# Substitutions in an antibody Fv against a DUF305 protein

The target was a DUF305 domain-containing protein from Deinococcus.

Target sequence: MRRVALVLLLTGGAFAAGNTFQGLMDSAMMRMHAGMHAATPSGNPDRDFLTMMIPHHQGAVDAAKAELLYGKDPQVRRLAQEILTEQALEIDYMHRLLESRTAALQGQNQP

Starting Fv: VH: QVQLVQSGAEVKKPGSSVKVSCKASGGTFDFWISHWVRQAPGQGLEWIGRILEQVDITNYNQKFKGRATITADKSTSTAYMELSSLRSEDTAVYYCARLTQNTPRFFLYWGQGTLVTVSS VL: QIQLTQSPSSLSASVGDRVTITCSASSSVHFRYWYQQKPGKAPKAWIYYTHVLASGVPSRFSGSGSGTDYTLTISSLQPEDFATYYCQQLSVTDETFGGGTKVEIK

Backbone model:
């Protein structure tokens, strides 16, 4: 009786992982971790900060989406809305900063 | 590559409604935020509101709250803005501006504008 | 909410002049964009995040500022710079625009 119920819970949990709050939070953490792991240190602190912070911010955006889909507290939902909008724009800004540094370095490589 | 194409110009009578569309083409799209902005003749830009498309949440400029309705249809990559109880001062060019993600980057695109003329 | 005051509302200057446009916020803001708009055209993003020039924007344009006070500068005005320039704040749940600055070439 209890062992049959455990098996059903495990199969149900696996099916719902992508469509639940916890499933979305787990996906957010996995994507963030993968991106941070893939960031290769360049030795330049400004570049290394940006390449690390981009995937970190994506994790926050994904988590904010999960809160807005499943959360009920108006104050927490407002904070999640703020996180989502602000950090999406910061990701764009960080990419633009990386582009300007790359262009400057390429222009400086001429003899 | 990405283009936002808005619906054609419209002439409306006072008291009626208008619904402006903003369709994306030229790729596969993951839209997060769609803003609507208008510009009356000889005037500056005015924010109407936005939709957070991933979560279907809207925020409006208080001036338009109760008259403006912003929606999006992910299946057609189209955002909409409907403005009701039209007045002559609603005569303006209406613009959409949409934030899409091509992971990991976000990109902001503007539509070409839609002239809405309100006259009797 | 946050109010943006652009100054001047219009200006007339000669080719080659240095032009400075200001945008003052009623309280501190996170991000400031600048847009260029030609008559009959949609606004174009011109300067992102206070200082980042959009693709194709000439290097004679620059942006600076922090807190409540922001500027757009054209170091040597050219005939093609005739346009209206708008500042924009991007806050948490909304955005606002300045009233615009119309730049005319003498």
């Amino acid at each position: 009786m209890r062992r049959v119920a455990l098996v059903l819970l495990l199969t149900g949990g696996a099916f719902a992982a992508g469509n639940t709050f916890q499933g979305l939070m787990d996906s957010a953490m996995m994507r963030m971790h993968a991106g941070m792991h893939a960031a290769t240190p360049s030795g330049n602190p400004d570049r290394d900060f940006l390449t690390m912070m981009i995937p970190h911010h994506q994790g926050a955006v994904d988590a904010a989406k999960a809160e807005l889909l499943y959360g009920k507290d108006p104050q927490v939902r407002r904070l999640a809305q703020e996180i989502l909008t602000e950090q999406a724009l910061e990701i764009d800004y960080m990419h633009r900063l990386l582009e300007s540094r790359t262009a400057a370095l390429q222009g400086q490589n001429q003899p | 590559q990405v283009q936002l194409v808005q619906s054609g110009a419209e002439v409306k009578k006072p008291g009626s409604s208008v619904k402006v569309s903003c369709k994306a083409s030229g790729g596969t799209f993951d839209f997060w935020i769609s803003h609507w902005v208008r510009q009356a003749p000889g005037q500056g830009l005015e924010w109407i509101g936005r939709i957070l498309e991933q979560v279907d949440i809207t925020n409006y400029n208080q001036k338009f709250k109760g008259r403006a309705t912003i929606t999006a249809d992910k299946s057609t990559s189209t955002a909409y803005m409907e403005l009701s109880s039209l007045r002559s001062e609603d005569t303006a060019v209406y613009y959409c501006a949409r934030l899409t993600q091509n992971t990991p980057r976000f990109f902001l695109y503007w539509g070409q504008g839609t002239l809405v003329t309100v006259s009797s | 909410q946050i109010q943006l005051t652009q100054s001047p509302s219009s200006l007339s200057a000669s080719v080659g002049d240095r032009v400075t446009i200001t945008c003052s916020a009623s309280s501190s803001v996170h991000f400031r964009y600048w847009y260029q708009q030609k008559p009959g055209k949609a606004p174009k993003a011109w300067i992102y995040y206070t200082h980042v020039l959009a693709s194709g924007v000439p290097s004679r344009f620059s942006g600076s500022g922090s807190g409540t006070d922001y500027t757009l500068t054209i170091s040597s005005l050219q005939p093609e710079d005739f346009a209206t320039y708008y500042c924009q704040q991007l806050s948490v749940t909304d955005e606002t625009f300045g009233g615009g600055t119309k730049v005319e070439i003498k």

All structures and outcomes described here were computed rather than measured, and real binding may differ.

## Step 1

The first variant combined H:V55L, H:F106S and L:T93N (H: and L: mark the heavy and light chains, each numbered sequentially; target residues have no prefix). In the starting baseline, H:V55 lay against K65, L68 and L69, H:F106 covered A88 and I91, and L:T93 grazed R78 and Q81.

Predicted affinity went sharply down, and the baseline stayed. No reliable binding arrangement emerged, so contacts could not explain the loss, although removing the large hydrophobic ring of H:F106 was a plausible contributor.

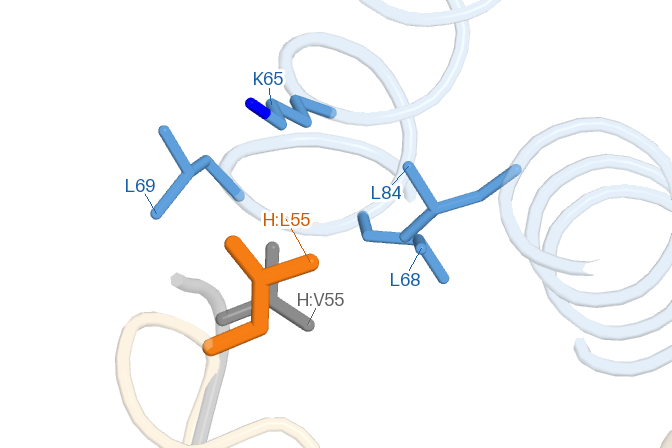
H:V55L beside K65, L68, L69 and L84, with the old side chain gray, the new one orange and target residues blue. Here and below, any dashes link polar atoms that lie close in one sampled model; some don't hold up in repeat predictions, and the text doesn't count them.

## Step 2

Next came H:I57V, H:F106L and L:V92S. H:I57 had touched L68, H:F106 had covered A88 and I91, and L:V92 had met E82.

These substitutions raised predicted affinity and became the baseline. H:L106 packed against D92 and made backbone hydrogen bonds to D92 and R96, while L:S92 made one to Q81. These bonds may have outweighed the looser packing at H:V57.

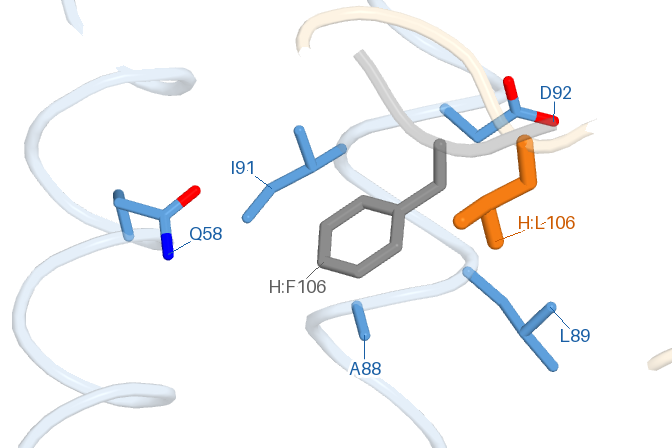
H:F106L with A88, L89, I91 and D92.

## Step 3

H:V57A and H:Q101Y altered two peripheral residues. H:V57 had grazed L68, R77 and Q81, and H:Q101 had just reached K65.

The predicted result was weaker binding than the baseline, which was retained. H:A57 only brushed Q81, H:Y101 only brushed Q58, and L:S92 lost its bond to Q81. The tyrosine apparently added too little contact to compensate.

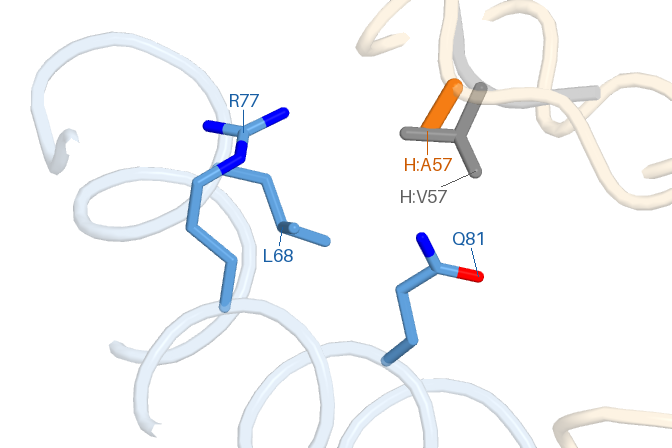
H:V57A with L68, R77 and Q81.

## Step 4

This step combined H:L52I, L:H51S and L:T93S. H:L52 had rested on Q81 and L:T93 on R78, while L:H51 had both packed against and hydrogen-bonded to Y93.

The affinity prediction pointed down, so none was kept. H:I52 still met Q81 and L:S93 bonded to R78, but L:S51 lost steady contact and L:S92 lost its Q81 bond. Serine was probably too short to replace histidine against Y93.

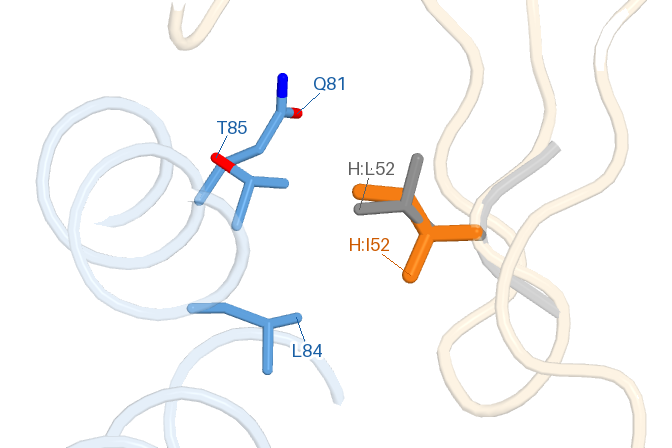
H:L52I with Q81, L84 and T85.

## Step 5

H:Q54V, H:P104W, L:Y33L and L:H51I were made together. H:Q54 had hydrogen-bonded to K65 and L:H51 to Y93; H:P104 had touched H95, and L:Y33 had grazed L89.

Their effect was to lower predicted affinity, and the baseline stood. H:W104 spread across I54, Q58, I91 and H95, but both hydrogen bonds disappeared and L:L33 made no steady contact. Extra nonpolar surface seemingly could not offset those losses.

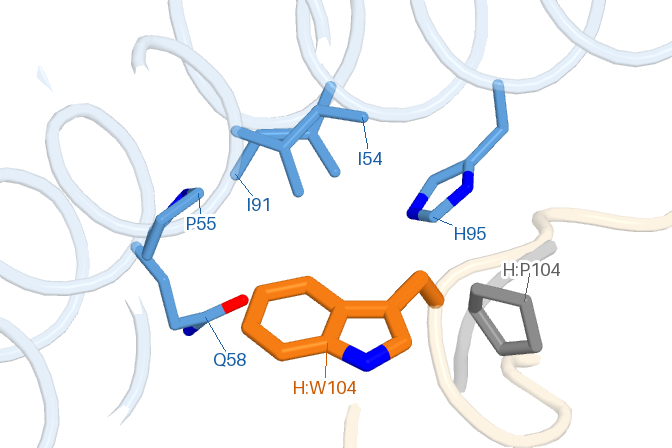
H:P104W with I54, Q58, I91 and H95.

## Step 6

H:V55Y and H:P104Y introduced two tyrosines. H:V55 had lain against K65 and L68, and H:P104 against H95.

Modelled binding came out about level with the baseline, which remained. H:Y55 additionally reached L69 and L84, and H:Y104 reached I54, Q58 and I91. H:Q54 lost its bond to K65, perhaps cancelling any benefit from the broader packing.

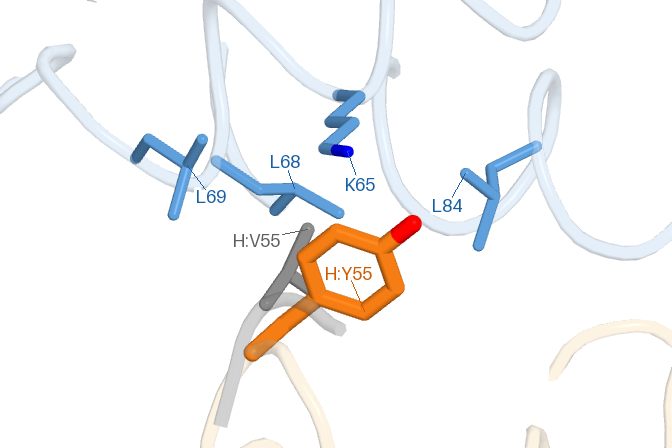
H:V55Y with K65, L68, L69 and L84.

## Step 7

H:R105F was paired with L:H30K. H:R105 had formed salt bridges with D92 and E99 while lying against the similarly charged R96. L:H30 had hydrogen-bonded to E90.

Predicted affinity went up, and the pair was carried forward. H:F105 packed against H95, R96 and E99, and L:K30 formed a salt bridge with E86. The gain could have come from that charge pair, from relief of repulsion at R96, or from both.

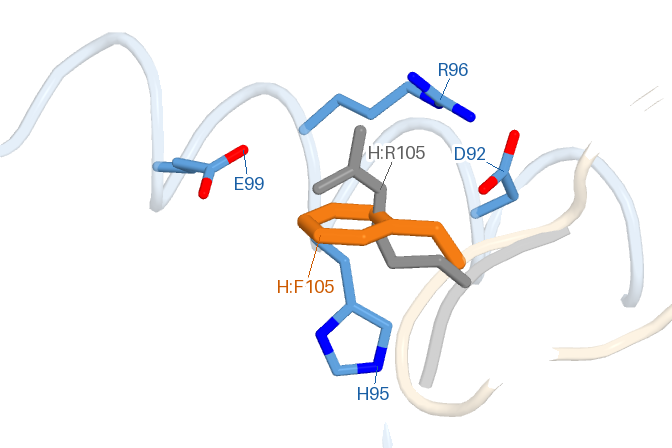
H:R105F with D92, H95, R96 and E99.

## Step 8

The substitutions were H:N59R, H:P104Y and L:L90W. H:N59 had hydrogen-bonded to Q81, H:P104 had touched H95, and L:L90 had touched L89.

Together they reduced expected affinity and were discarded. The two aromatic rings found no new partners, H:R59 made no steady contact, and L:S92 exchanged its bond to Q81 for one to E86. Losing two bonds to Q81 was a likely cost.

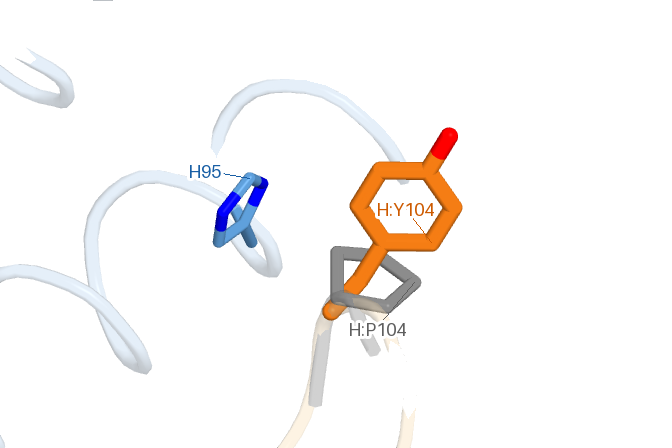
H:P104Y with H95.

## Step 9

H:F31L, H:W32N and H:Q54E accompanied the reversion H:F105R. H:F31 had lacked steady contact, whereas H:W32 had covered L84, T85, A88 and L89. H:Q54 had bonded to K65, and H:F105 had met H95, R96 and E99.

The computed result was a gain in binding, giving a new baseline. H:L31 now packed against L84, while H:N32 lost steady contact and H:E54 only grazed L69. H:R105 recovered both salt bridges, and hydrogen bonds joined the H:D30 backbone to K65 and H:Q101 to Q58. These polar contacts may have compensated for the tryptophan. The result also suggested that removing arginine had not been essential in step 7.

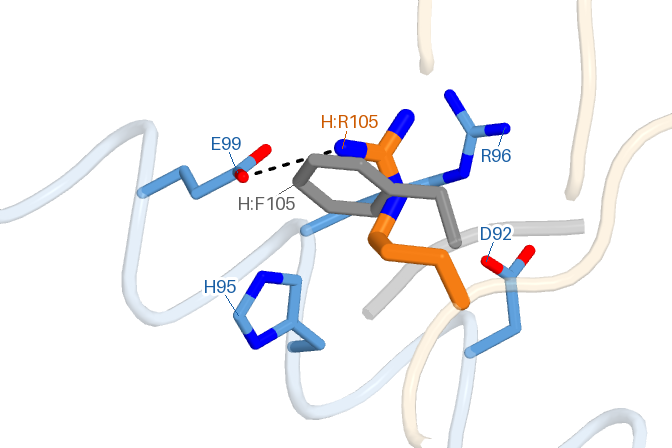
H:F105R with D92, H95, R96 and E99.

## Step 10

H:L106K and L:S92N followed. H:L106 had packed against L89 and D92, with a backbone bond to the latter, and L:S92 had touched E82 and E86.

Predicted affinity dropped steeply, leaving the baseline in place. Both new residues made only glancing contacts, and the heavy chain's contacts with Q58 were lost. H:K106 lay near R96, where a positive charge was probably unfavorable. A new salt bridge between H:E54 and K65 apparently could not compensate.

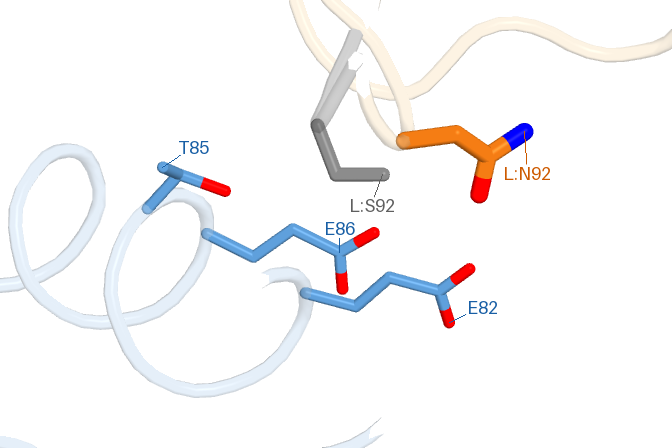
L:S92N with E82, T85 and E86.

## Step 11

This variant carried H:V55F, H:Q101F and H:P104G. H:V55 had touched K65, L68 and L69, H:Q101 had bonded to Q58, and H:P104 had rested on H95.

The three substitutions increased predicted affinity and entered the baseline. H:F55 extended its packing to L84, and H:F101 covered A88 and L89, matching aromatic rings to nonpolar helix surfaces. H:G104 formed a backbone-to-backbone hydrogen bond with D92, plausibly because glycine freed the loop from proline's constraints. Their individual contributions could not be separated.

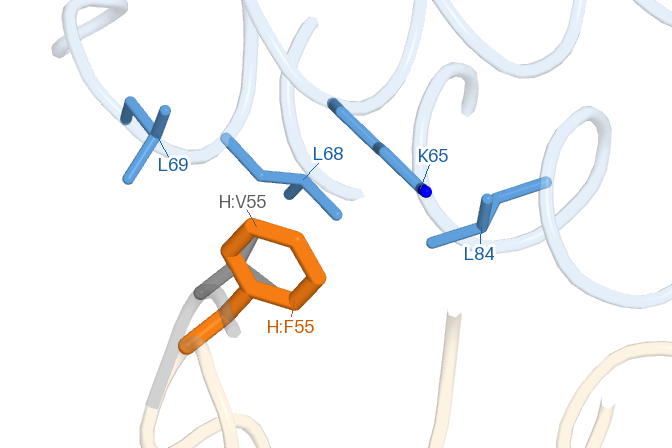
H:V55F with K65, L68, L69 and L84.

## Step 12

H:I33F, H:L52I and L:L90H changed three loosely engaged residues. H:I33 had grazed T85; H:L52 had brushed Q81, L84 and T85; and L:L90 had just reached L89.

Predicted binding was at rough parity with the baseline, which was kept. H:F33 packed against T85, H:I52 against Q81 and L84, and L:H90 against L89. The contacts did not explain why closer packing brought no gain.

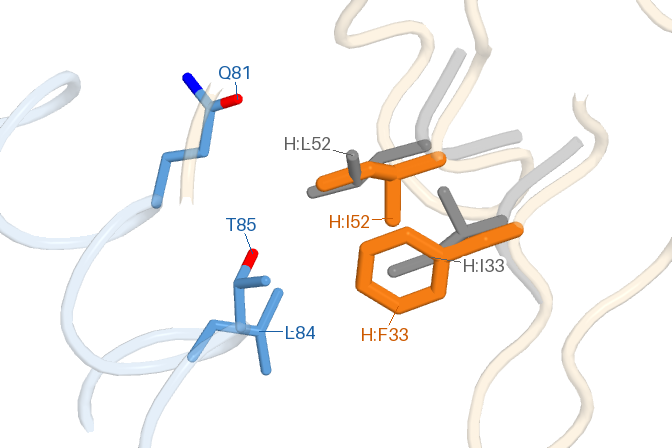
H:L52I and H:I33F with Q81, L84 and T85.

## Step 13

H:R50Q, H:R105T, L:Y48W and L:Y49F were combined. H:R50 had bonded to Q81, H:R105 had paired with D92 and E99, and L:Y48 had touched R96. L:Y49 had lain across L89, D92, Y93 and R96, hydrogen-bonding to D92 and the L89 backbone.

The affinity prediction fell sharply, and the set was dropped. The light-chain rings preserved their packing, but L:F49, lacking a hydroxyl, made neither hydrogen bond. Both salt bridges vanished, as did the heavy-chain bonds to Q81 and the H:G104 bond to D92. Packing alone seemed unable to replace this polar network.

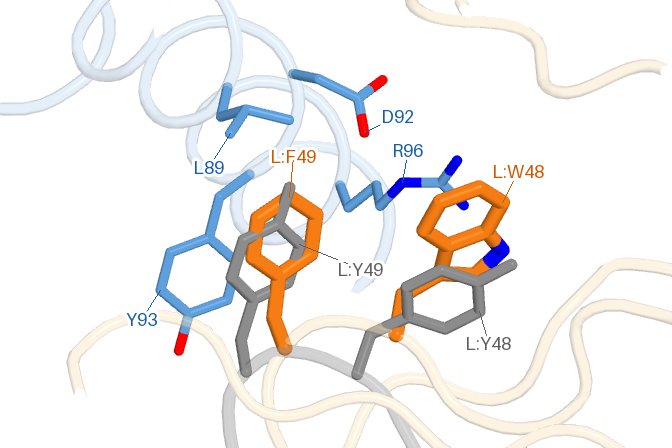
L:Y49F and L:Y48W with L89, D92, Y93 and R96.

## Step 14

H:I33F was next paired with H:E53P. H:I33 had grazed T85, and H:E53 had made no lasting contact.

The pair left expected affinity essentially unchanged and was not adopted. H:F33 again packed against T85, while H:P53 stayed out of contact. Extra packing at T85 appeared to be worth little.

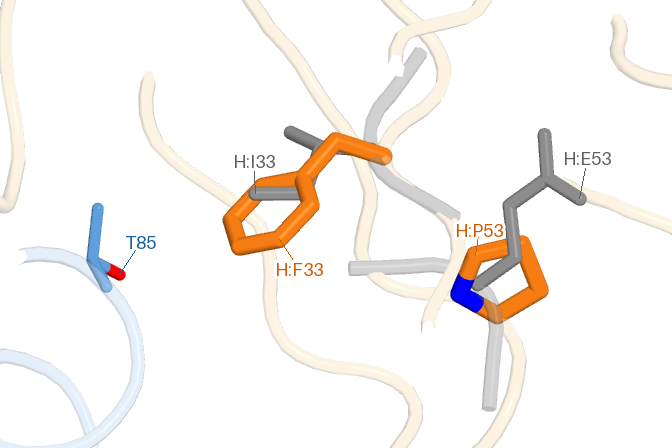
H:I33F and H:E53P with T85.

## Step 15

The next set was H:L106H, L:K30R and L:Y49W. H:L106 had engaged D92, L:K30 had formed salt bridges with E86 and E90, and L:Y49 had bonded to L89 and D92.

Modelled binding showed a large loss, so the baseline held. L:R30 preserved both salt bridges and H:H106 still bonded to D92, but L:W49 lost both hydrogen bonds and its packing against L89. The H:G104 bond also disappeared. Tryptophan's bulk may have disturbed the fit around D92.

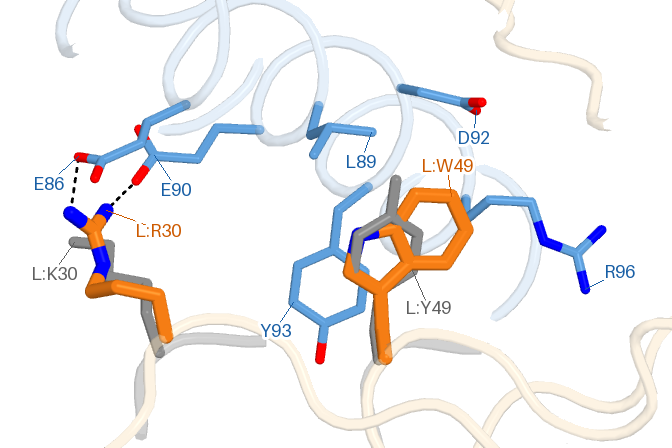
L:Y49W and L:K30R with E86, L89, E90, D92, Y93 and R96.

## Step 16

Here H:F55Y and H:N59P accompanied L:Y49W. H:F55 had covered K65, L68, L69 and L84, H:N59 had bonded to Q81, and L:Y49 had bonded to L89 and D92.

Predicted affinity was far down, and nothing was carried forward. H:Y55 kept the same partners, but H:P59 and H:R50 both lacked bonds to Q81. L:W49 bonded to D92 but lost the L89 backbone bond and packing against D92 and R96. Disruption at either site could have accounted for the decline.

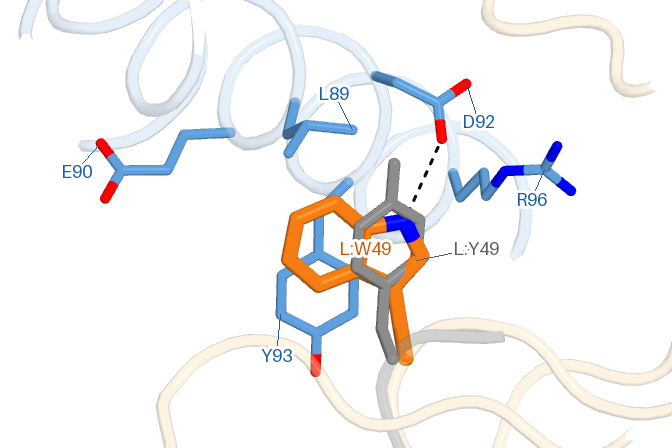
L:Y49W with L89, E90, D92, Y93 and R96.

## Step 17

H:F29S joined H:I33F and H:L52I. H:F29 had lacked steady contact, H:I33 had grazed T85, and H:L52 had brushed Q81, L84 and T85.

These substitutions kept computed affinity about the same, and the baseline stayed. H:S29 remained out of contact, while H:F33 packed against T85 and H:I52 against L84. H:D30 lost its backbone bond to K65, possibly offsetting any small benefit.

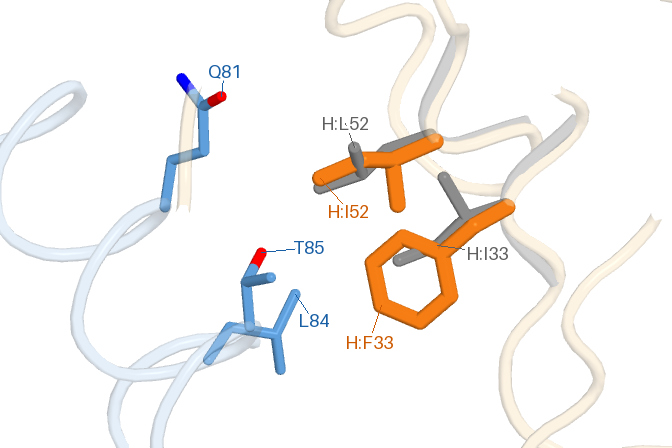
H:L52I and H:I33F with Q81, L84 and T85.

## Step 18

H:F55Q and L:Y48D replaced two aromatic residues with polar ones. H:F55 had covered K65, L68, L69 and L84, and L:Y48 had rested on R96.

The predicted result was a loss of binding, and the baseline was retained. L:D48 formed a salt bridge with R96, but L:Y49 no longer packed there, and H:Q55 touched only L68. The charge pair probably did not repay the lost packing.

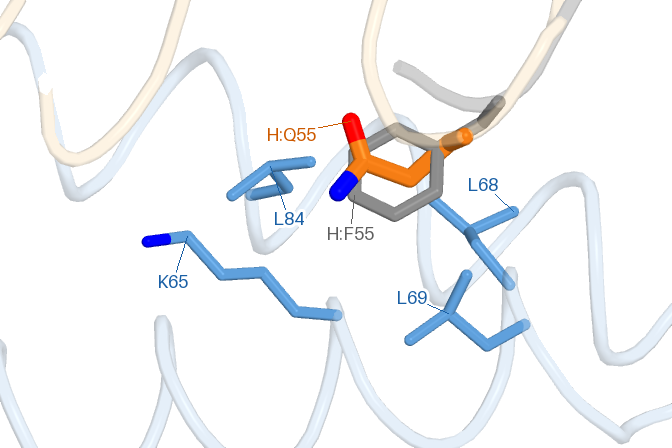
H:F55Q with K65, L68, L69 and L84.

## The resulting design and the target's preferences

The best design was the baseline established in step 11. It was predicted to bind far better than the start, with moderate confidence in its modelled interface. It carried H:F31L, H:W32N, H:Q54E, H:V55F, H:I57V, H:Q101F, H:P104G, H:F106L, L:H30K and L:V92S.

Final Fv: VH: QVQLVQSGAEVKKPGSSVKVSCKASGGTFDLNISHWVRQAPGQGLEWIGRILEEFDVTNYNQKFKGRATITADKSTSTAYMELSSLRSEDTAVYYCARLTFNTGRLFLYWGQGTLVTVSS VL: QIQLTQSPSSLSASVGDRVTITCSASSSVKFRYWYQQKPGKAPKAWIYYTHVLASGVPSRFSGSGSGTDYTLTISSLQPEDFATYYCQQLSSTDETFGGGTKVEIK

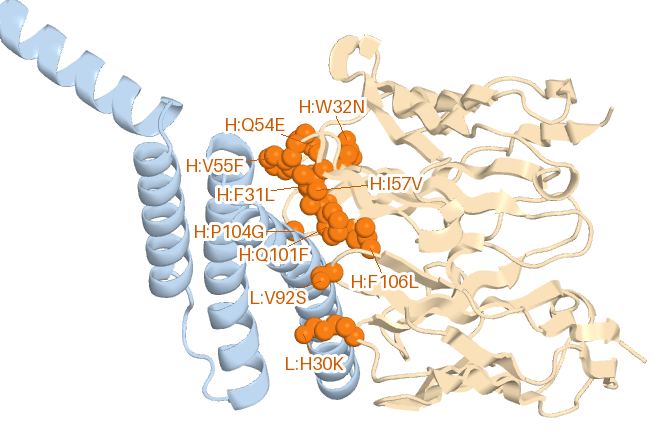
The final complex, with the target pale blue, the binder pale orange and side chains that differ from the start as orange spheres.

Because substitutions always came in groups, preferences at single positions remained inferences. The predictions favored a polar network around D92, built from tyrosine at L:49, arginine at H:105, and the backbones of glycine at H:104 and leucine at H:106. Phenylalanine was also tolerated at H:105. Along the same helix, they favored histidine at L:51 against Y93, a positive charge at L:30 facing E86 and E90, and hydrogen bonds from H:R50 and H:N59 to Q81.

For packing, the predictions favored an aromatic ring at H:55 over L68, L69 and L84, leucine at H:31 against L84, phenylalanine at H:101 over A88 and L89, and tyrosine at L:48 against R96.

They disfavored variants that replaced L:Y49, L:H51 or H:N59, or put a polar or charged side chain at H:106. Added bulk at H:33 or H:104 brought no predicted gain, even where it enlarged the contact surface.